# Changes to a minibinder against a Bacteriovoracales FHA domain protein

The target was an FHA domain protein from Bacteriovoracales.

Target sequence: MIHIKVLKTNDLLSLGEYHFNLPRVYIGRSIHNNLIIEDDSIEKEIGVLKSISHYLVFETRNSYKVNSKAVEGIVRLEKGDILECKGLQIQILEFQKSEESDFQDYYKYLEKIKVDDPAKFEFIQSLEEHYITLTGKYDDDFLEK

Starting binder sequence: NGMKELLKKVKELYVVLLKLINKPKPDPKLITALKKIVKEIFDIVDNMEADSDEEEFLMKFAREMAEIVLSYIEALQ

Here is the predicted structure of the unmutated complex.
């Protein structure tokens, strides 16, 4: 579980608070991310927020800052911290540790949504089916050009 | 090309929807954007002719996706 708030971005529709019931939040321009930032100036994936044991970390190949200070490597993020990367500012609101593998965590996430909000689960499943069907012939690079 | 424009709007619809469903509360700016994109998809499909059976299928599927989205966001209001 990772809760964040997007404070600053060139993709104004991405501003605001997000609640992810996931141990990992992938961030980037590509539709394969959990937080999709529609900004042509950033990579398809700029990084991932990971909840590991008692810590939250940001894994990226890019330079980034935490609370306006440049970070070398990986640091522990805390509630209230502001992450800055590629013009994107994200505040950490809340997180919980994950004890499961990525595959089992994703499967359990889907099952949790199915139990907690069946209408949202069915909507997500329907959207993914329609999107894959519509775009399976065309790749993301073709559509972006 | 009408099909390329249609698929671009389908991508826009999907991306904005993913933003909405991960919000703790329905975001009015996202709902307004979704209604606009849905209307644009309907306009494209209504003014476009399929060049093949495959295109005809994809146009129907795009309309269905837009209808599903419209129903969902109206239920949130």
């Amino acid at each position: 579980m990772i809760h964040i708030k997007v404070l600053k971005t060139n993709d104004l529709l991405s501003l605001g608070e997000y609640h992810f019931n996931l141990p990992r939040v992938y961030i980037g321009r590509s539709i394969h991310n959990n937080l999709i930032i529609e900004d042509d100036s950033i990579e398809k994936e700029i990084g991932v927020l990971k909840s590991i044991s008692h810590y939250l970390v940001f894994e990226t190949r890019n330079s980034y800052k935490v609370n306006s200070k440049a970070v070398e490597g990986i640091v522990r993020l805390e509630k209230g911290d502001i992450l800055e990367c590629k013009g994107l500012q994200i505040q950490i609101l809340e997180f919980q540790k994950s004890e499961e593998s990525d595959f089992q965590d994703y499967y359990k996430y889907l099952e949790k949504i199915k139990v907690d909000d069946p209408a949202k689960f069915e909507f997500i499943q329907s959207l993914e089916e329609h999107y894959i069907t519509l775009t399976g012939k065309y790749d993301d690079d073709f559509l972006e050009k | 090309n009408g099909m390329k424009e249609l698929l671009k709007k389908v991508k826009e619809l999907y991306v904005v929807l993913l933003k909405l469903i991960n919000k703790p509360k329905p975001d009015p700016k996202l709902i307004t954007a979704l209604k606009k994109i849905v209307k644009e998809i309907f306009d494209i499909v209504d003014n476009m002719e399929a060049d093949s059976d495959e295109e005809e299928f994809l146009m129907k599927f795009a309309r269905e996706m837009a209808e599903i989205v419209l129903s969902y966001i109206e239920a949130l209001q």

All structures were computed models of the binder with its target, and all binding outcomes were predicted from them rather than measured.

## Phe57Asp

Phe57, in the binder's third helix, rested against target Thr133. Its replacement with aspartate was predicted to be tolerated, without benefit, and the starting design remained the current lead. Asp57 found no lasting partner and nearby packing rearranged, suggesting that the ring contributed little.

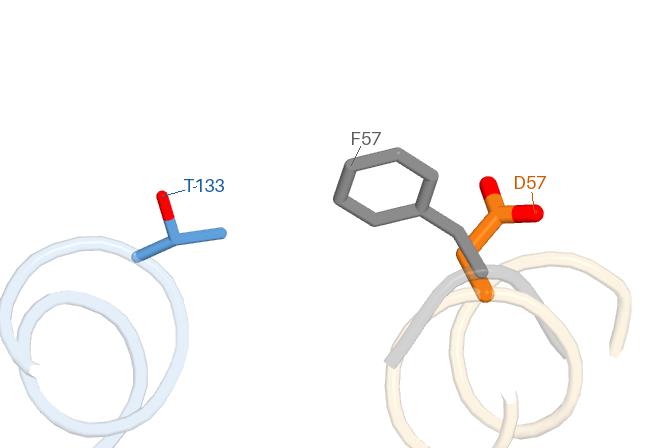
Phe57Asp beside target Thr133, with the old side chain in gray, the new one in orange and the target residue in blue. Only one of the repeated predictions is pictured each time, with dashes for its possible hydrogen bonds; the discussion ignores those that don't recur across predictions.

## Val16Arg + Lys19Ile

In the binder's first helix, Val16 grazed target Leu13. Binder Lys19 formed salt bridges with target Asp11 and Glu38, lay against Leu13, and hydrogen-bonded to Ser14 and the Ile36 backbone. The double mutant was inferior by the score and was dropped. It could not be placed reliably on the target. Loss of the lysine's polar interactions was a plausible cause, although the changes were not separated.

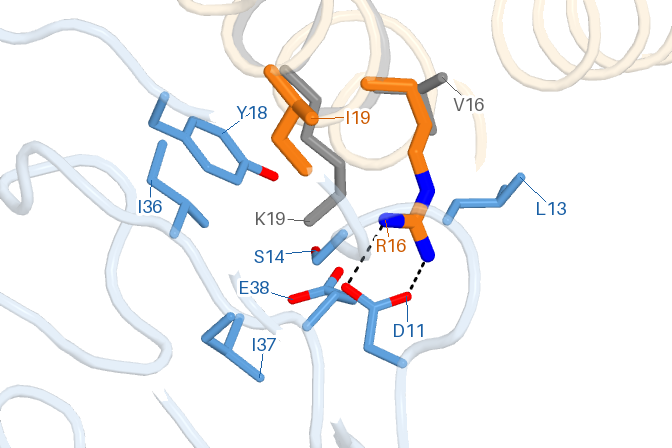
Val16Arg + Lys19Ile with target Asp11, Leu13, Ser14, Ile36 and Glu38.

## Val15Asn

Asparagine replaced first-helix Val15, which touched target Ile36 and Glu38. The change was predicted to destabilize the complex and was not kept. No dependable binding arrangement emerged, but a polar amide may have suited the Ile36 surface poorly.

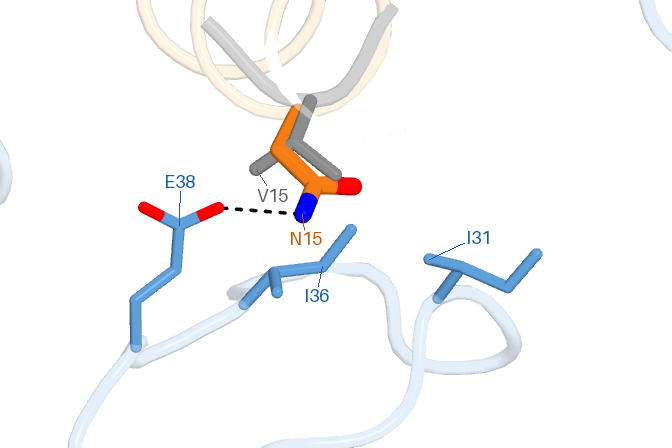
Val15Asn near target Ile31, Ile36 and Glu38.

## Phe61Arg

Phe61, in the third helix, lay across target His130, Thr133 and Leu134. Arginine here was predicted to be advantageous, and this mutant became the current lead. Arg61 touched the same residues, so the contacts did not explain the gain. Possibly its aliphatic stem preserved the packing while its charged tip favored water.

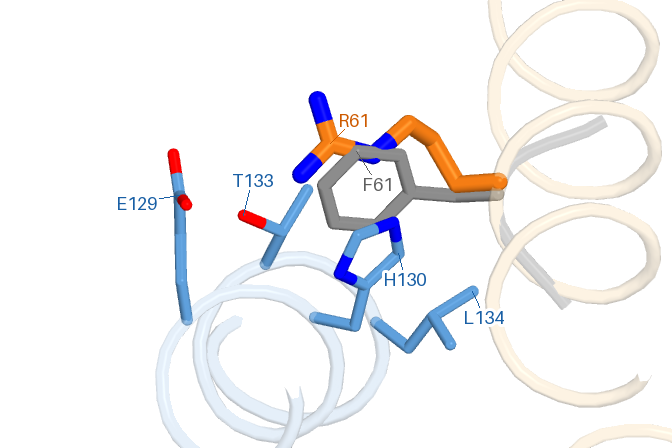
Phe61Arg with target Glu129, His130, Thr133 and Leu134.

## Lys19Asn + Lys23Phe

This mutant replaced binder Lys19, the partner of target Asp11 and Glu38, and binder loop residue Lys23, which touched target Tyr18 and hydrogen-bonded to the Leu15 backbone. It was far inferior to the current lead by the score and was discarded. The binder shifted: Asn19 bonded to the backbone of target His19 and Asn21, and Phe23 met target Asn21 and Leu22. One or both lysines probably helped hold the original position.

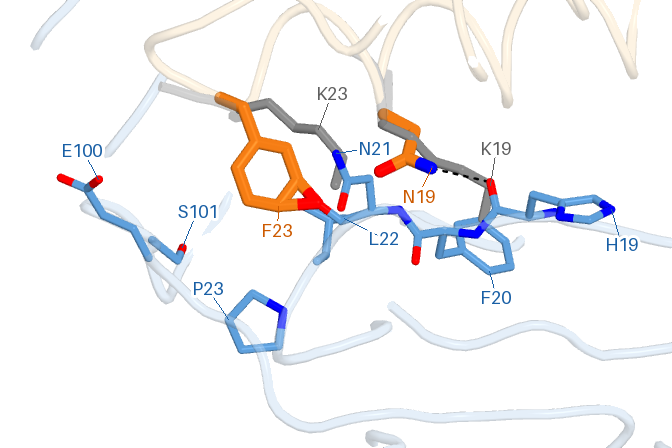
Lys19Asn + Lys23Phe near target His19, Asn21 and Leu22, with the old binder overlaid on the new pose.

## Leu18Arg

Leu18, in the first helix, leaned on target Ile36. The change to arginine was predicted to stabilize the complex and joined Phe61Arg in the current lead. Arg18 retained that contact and added hydrogen bonds to the backbone of target Ile31 and Asn33, while binder Tyr14 gained a hydrogen bond to target Glu128. The benefit likely came from a long side chain offering donors to backbone carbonyls, which leucine could not do.

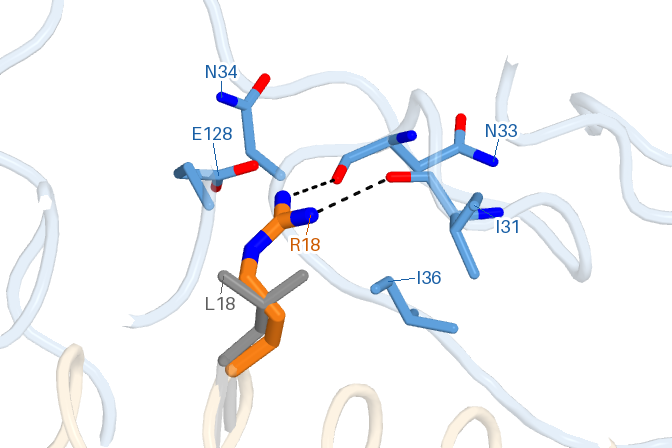
Leu18Arg with target Ile31, Asn33, Asn34, Ile36 and Glu128.

## Lys19His

Histidine replaced binder Lys19, which bridged target Asp11 and Glu38. This change was predicted to be damaging and was rejected. His19 touched target Ser14 and Tyr18 and still bonded to the Ile36 backbone, but the salt bridges disappeared. A shorter, mostly neutral side chain apparently could not serve this acidic site.

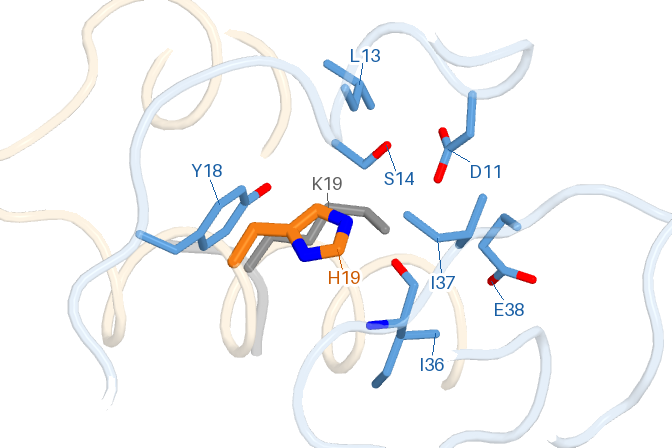
Lys19His among target Asp11, Ser14, Tyr18, Ile36 and Glu38.

## Lys19Gln

The same salt-bridging lysine was next changed to glutamine. The mutant was predicted to destabilize the complex greatly, so Lys19 stayed. Gln19 preserved the hydrogen bonds to target Ser14 and the Ile36 backbone but lost the salt bridges and the Leu13 contact. Hydrogen bonding alone thus seemed insufficient, pointing to a need for positive charge.

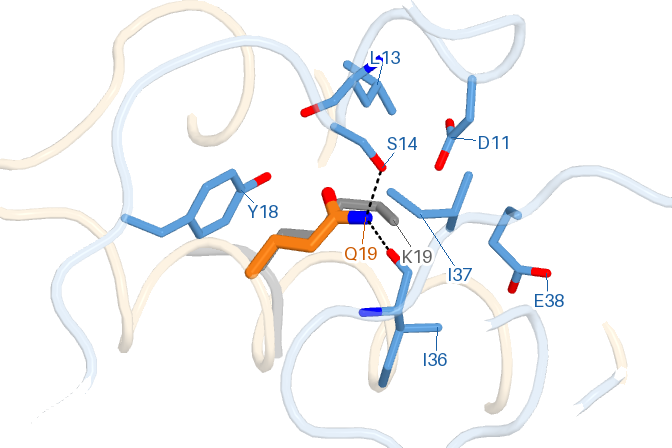
Lys19Gln among target Asp11, Leu13, Ser14, Ile36 and Glu38.

## Leu7Ala

Leu7, early in the first helix, contacted target Leu134 in the current lead. By the score, the alanine mutant was inferior, and it was set aside. Ala7 touched target Tyr138 instead, and other contacts rearranged. A methyl group was probably too small to cover the hydrophobic surface at target Leu134.

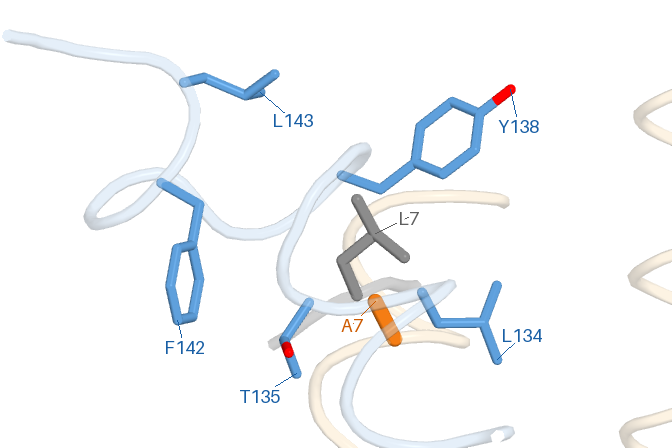
Leu7Ala with target Leu134, Tyr138, Phe142 and Leu143.

## Lys11Leu

In the current lead, first-helix Lys11 lay against target Leu143. Leucine was predicted to be tolerated but was not adopted. Leu11 met target Tyr131, while binder Val10 lost its contact with that ring, perhaps an even exchange of packing.

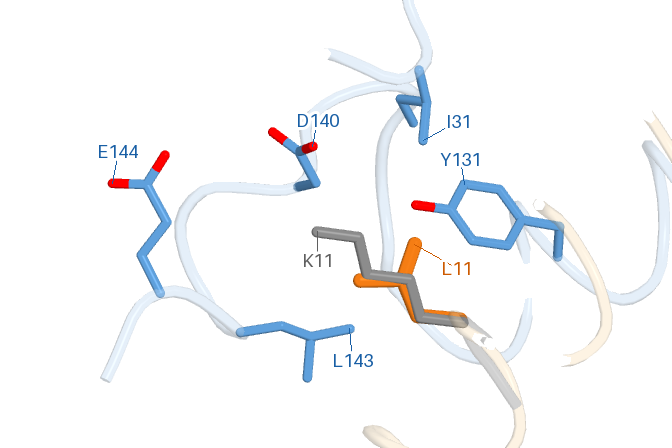
Lys11Leu near target Tyr131, Asp140, Leu143 and Glu144.

## Lys8Ser

Serine replaced first-helix Lys8, which only brushed target Leu143. The mutant was equivalent by the score, leaving the current lead in place. Ser8 made no persistent target contact, consistent with a peripheral position.

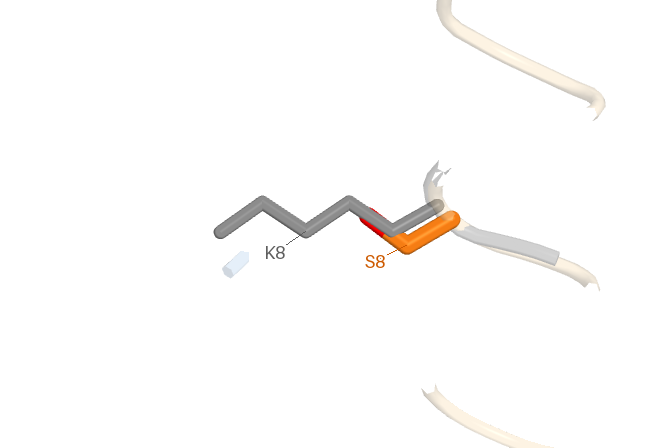
Lys8Ser, with no target residue near enough to be drawn.

## Lys23Gln

Binder Lys23 reached from its loop to target Tyr18 and the Leu15 backbone. Glutamine was predicted to be damaging, and the lysine was retained. Gln23 stayed against target Tyr18 but lost the backbone hydrogen bond, which may have required lysine's reach or charge.

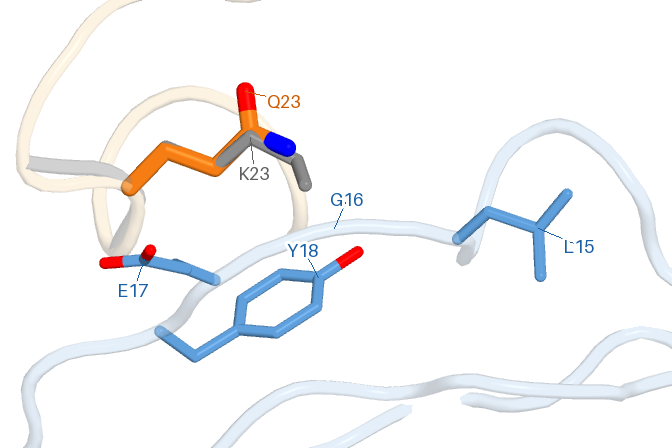
Lys23Gln beside target Leu15, Gly16, Glu17 and Tyr18.

## Leu58Ile

Third-helix Leu58 sat against target Leu134. The change to isoleucine was predicted to be neutral and was not carried forward. Ile58 made the same contact, suggesting that either branching pattern supplied adequate hydrophobic surface.

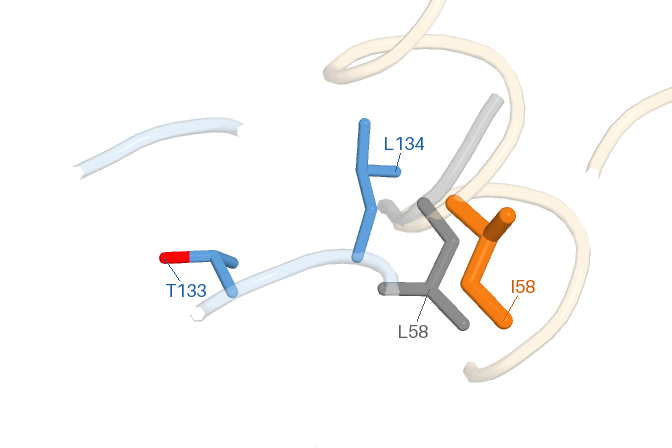
Leu58Ile beside target Thr133 and Leu134.

## Ala33Leu

Ala33, in the binder's second helix, touched target Leu13. Leucine in its place was predicted to be severely damaging and was rejected. Leu33 still met target Leu13, but the hydrogen bond from binder Tyr14 to target Glu128 was lost. The added bulk may have disturbed a close fit, although the contacts did not account for so large an effect.

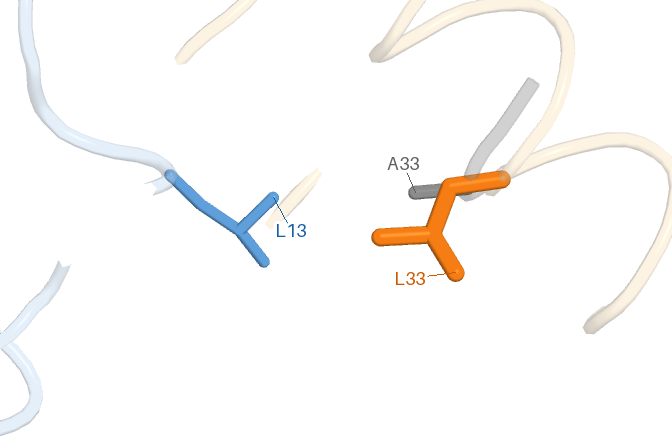
Ala33Leu beside target Leu13.

## Asp27Val

Binder loop residue Asp27 made only glancing contact with target Leu15. The valine mutant was inferior by the score and was not retained. Val27 had no consistent target partner, and the contacts left the decline unexplained.

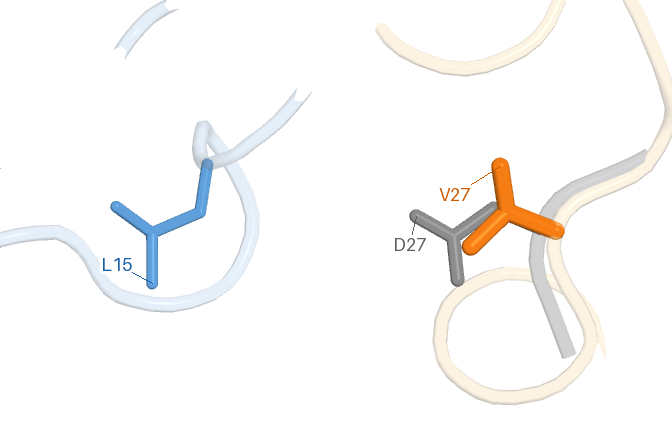
Asp27Val near target Leu15.

## Leu17Ser + Ile68Val

First-helix Leu17 lay against target Phe123 and Leu127, and third-helix Ile68 also met that phenylalanine. The double mutant was superior by the score and became the current lead. The smaller residues kept those partners. Binder Ile21 gained contact with target Phe123 and binder Met65 with target Tyr131, while binder Arg61 left target His130. Reduced bulk may have let the helices settle together more favorably, but neither change could be credited alone.

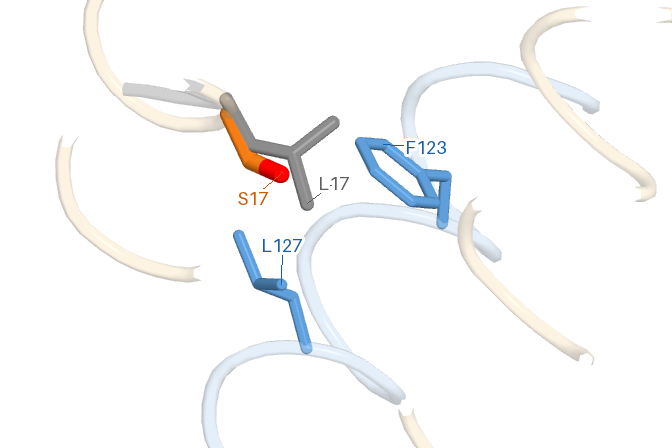
Leu17Ser with target Phe123 and Leu127.

## Asp27Tyr

Tyrosine replaced binder Asp27, at the fringe of target Leu15. The mutant was comparable by the score, and the current lead stood. Tyr27 only skimmed target Leu12, Leu13 and Leu15. Because tyrosine also removed the negative charge, the earlier valine result more plausibly reflected a poor fit of a β-branched residue in this loop.

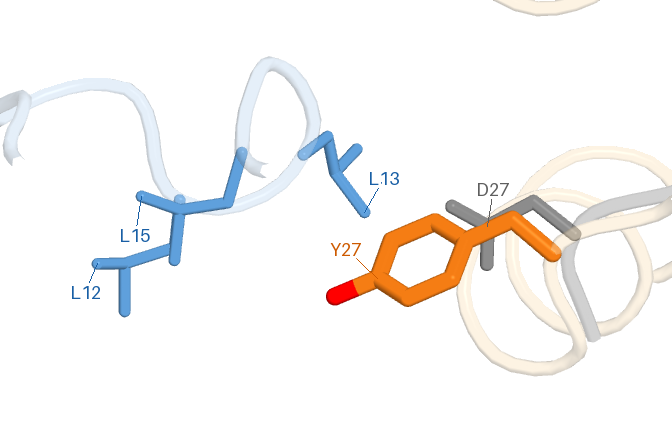
Asp27Tyr near target Leu12, Leu13 and Leu15.

## Leu17Ser + Leu18Arg + Phe61Arg + Ile68Val

The best design carried these four changes. It was far superior to the starting design by the score, and its interface was modeled with confidence.

Final binder sequence: NGMKELLKKVKELYVVSRKLINKPKPDPKLITALKKIVKEIFDIVDNMEADSDEEEFLMKRAREMAEVVLSYIEALQ

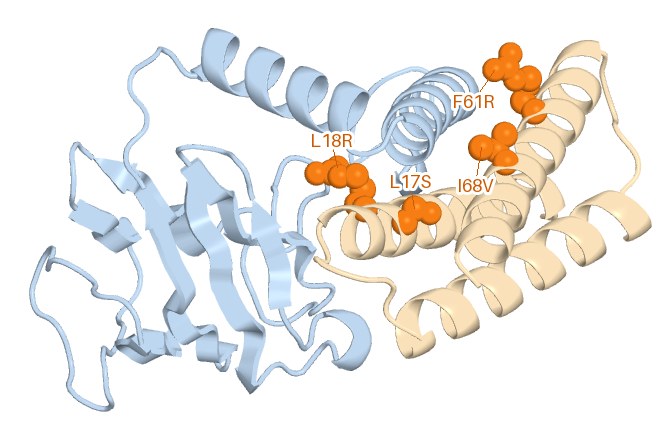
The final complex, with the target in pale blue, the binder in pale orange and side chains that differ from the start as orange spheres.

The predictions favored long, positively charged side chains facing the target's loops and strands. Binder Lys19 paired with target Asp11 and Glu38, while binder Arg18 and Lys23 donated hydrogen bonds to the target backbone. Nearby, compact nonpolar residues were preferred: binder Val15 against target Ile36, and binder Ala33 against target Leu13.

Along the target helix from Phe123 to Leu134, the predictions favored hydrophobic packing from binder Leu7 and leucine or isoleucine at position 58, with arginine at 61 and the smaller Ser17 and Val68 as a pair. Binder Tyr14 also lay against this helix but was never varied. Binder positions 8, 11 and 57 accepted the changes tried. The models argued most strongly against neutral residues at binder position 19 and bulk at 33, and also against shortening Leu7 or placing asparagine at 15, glutamine at 23 or valine at 27.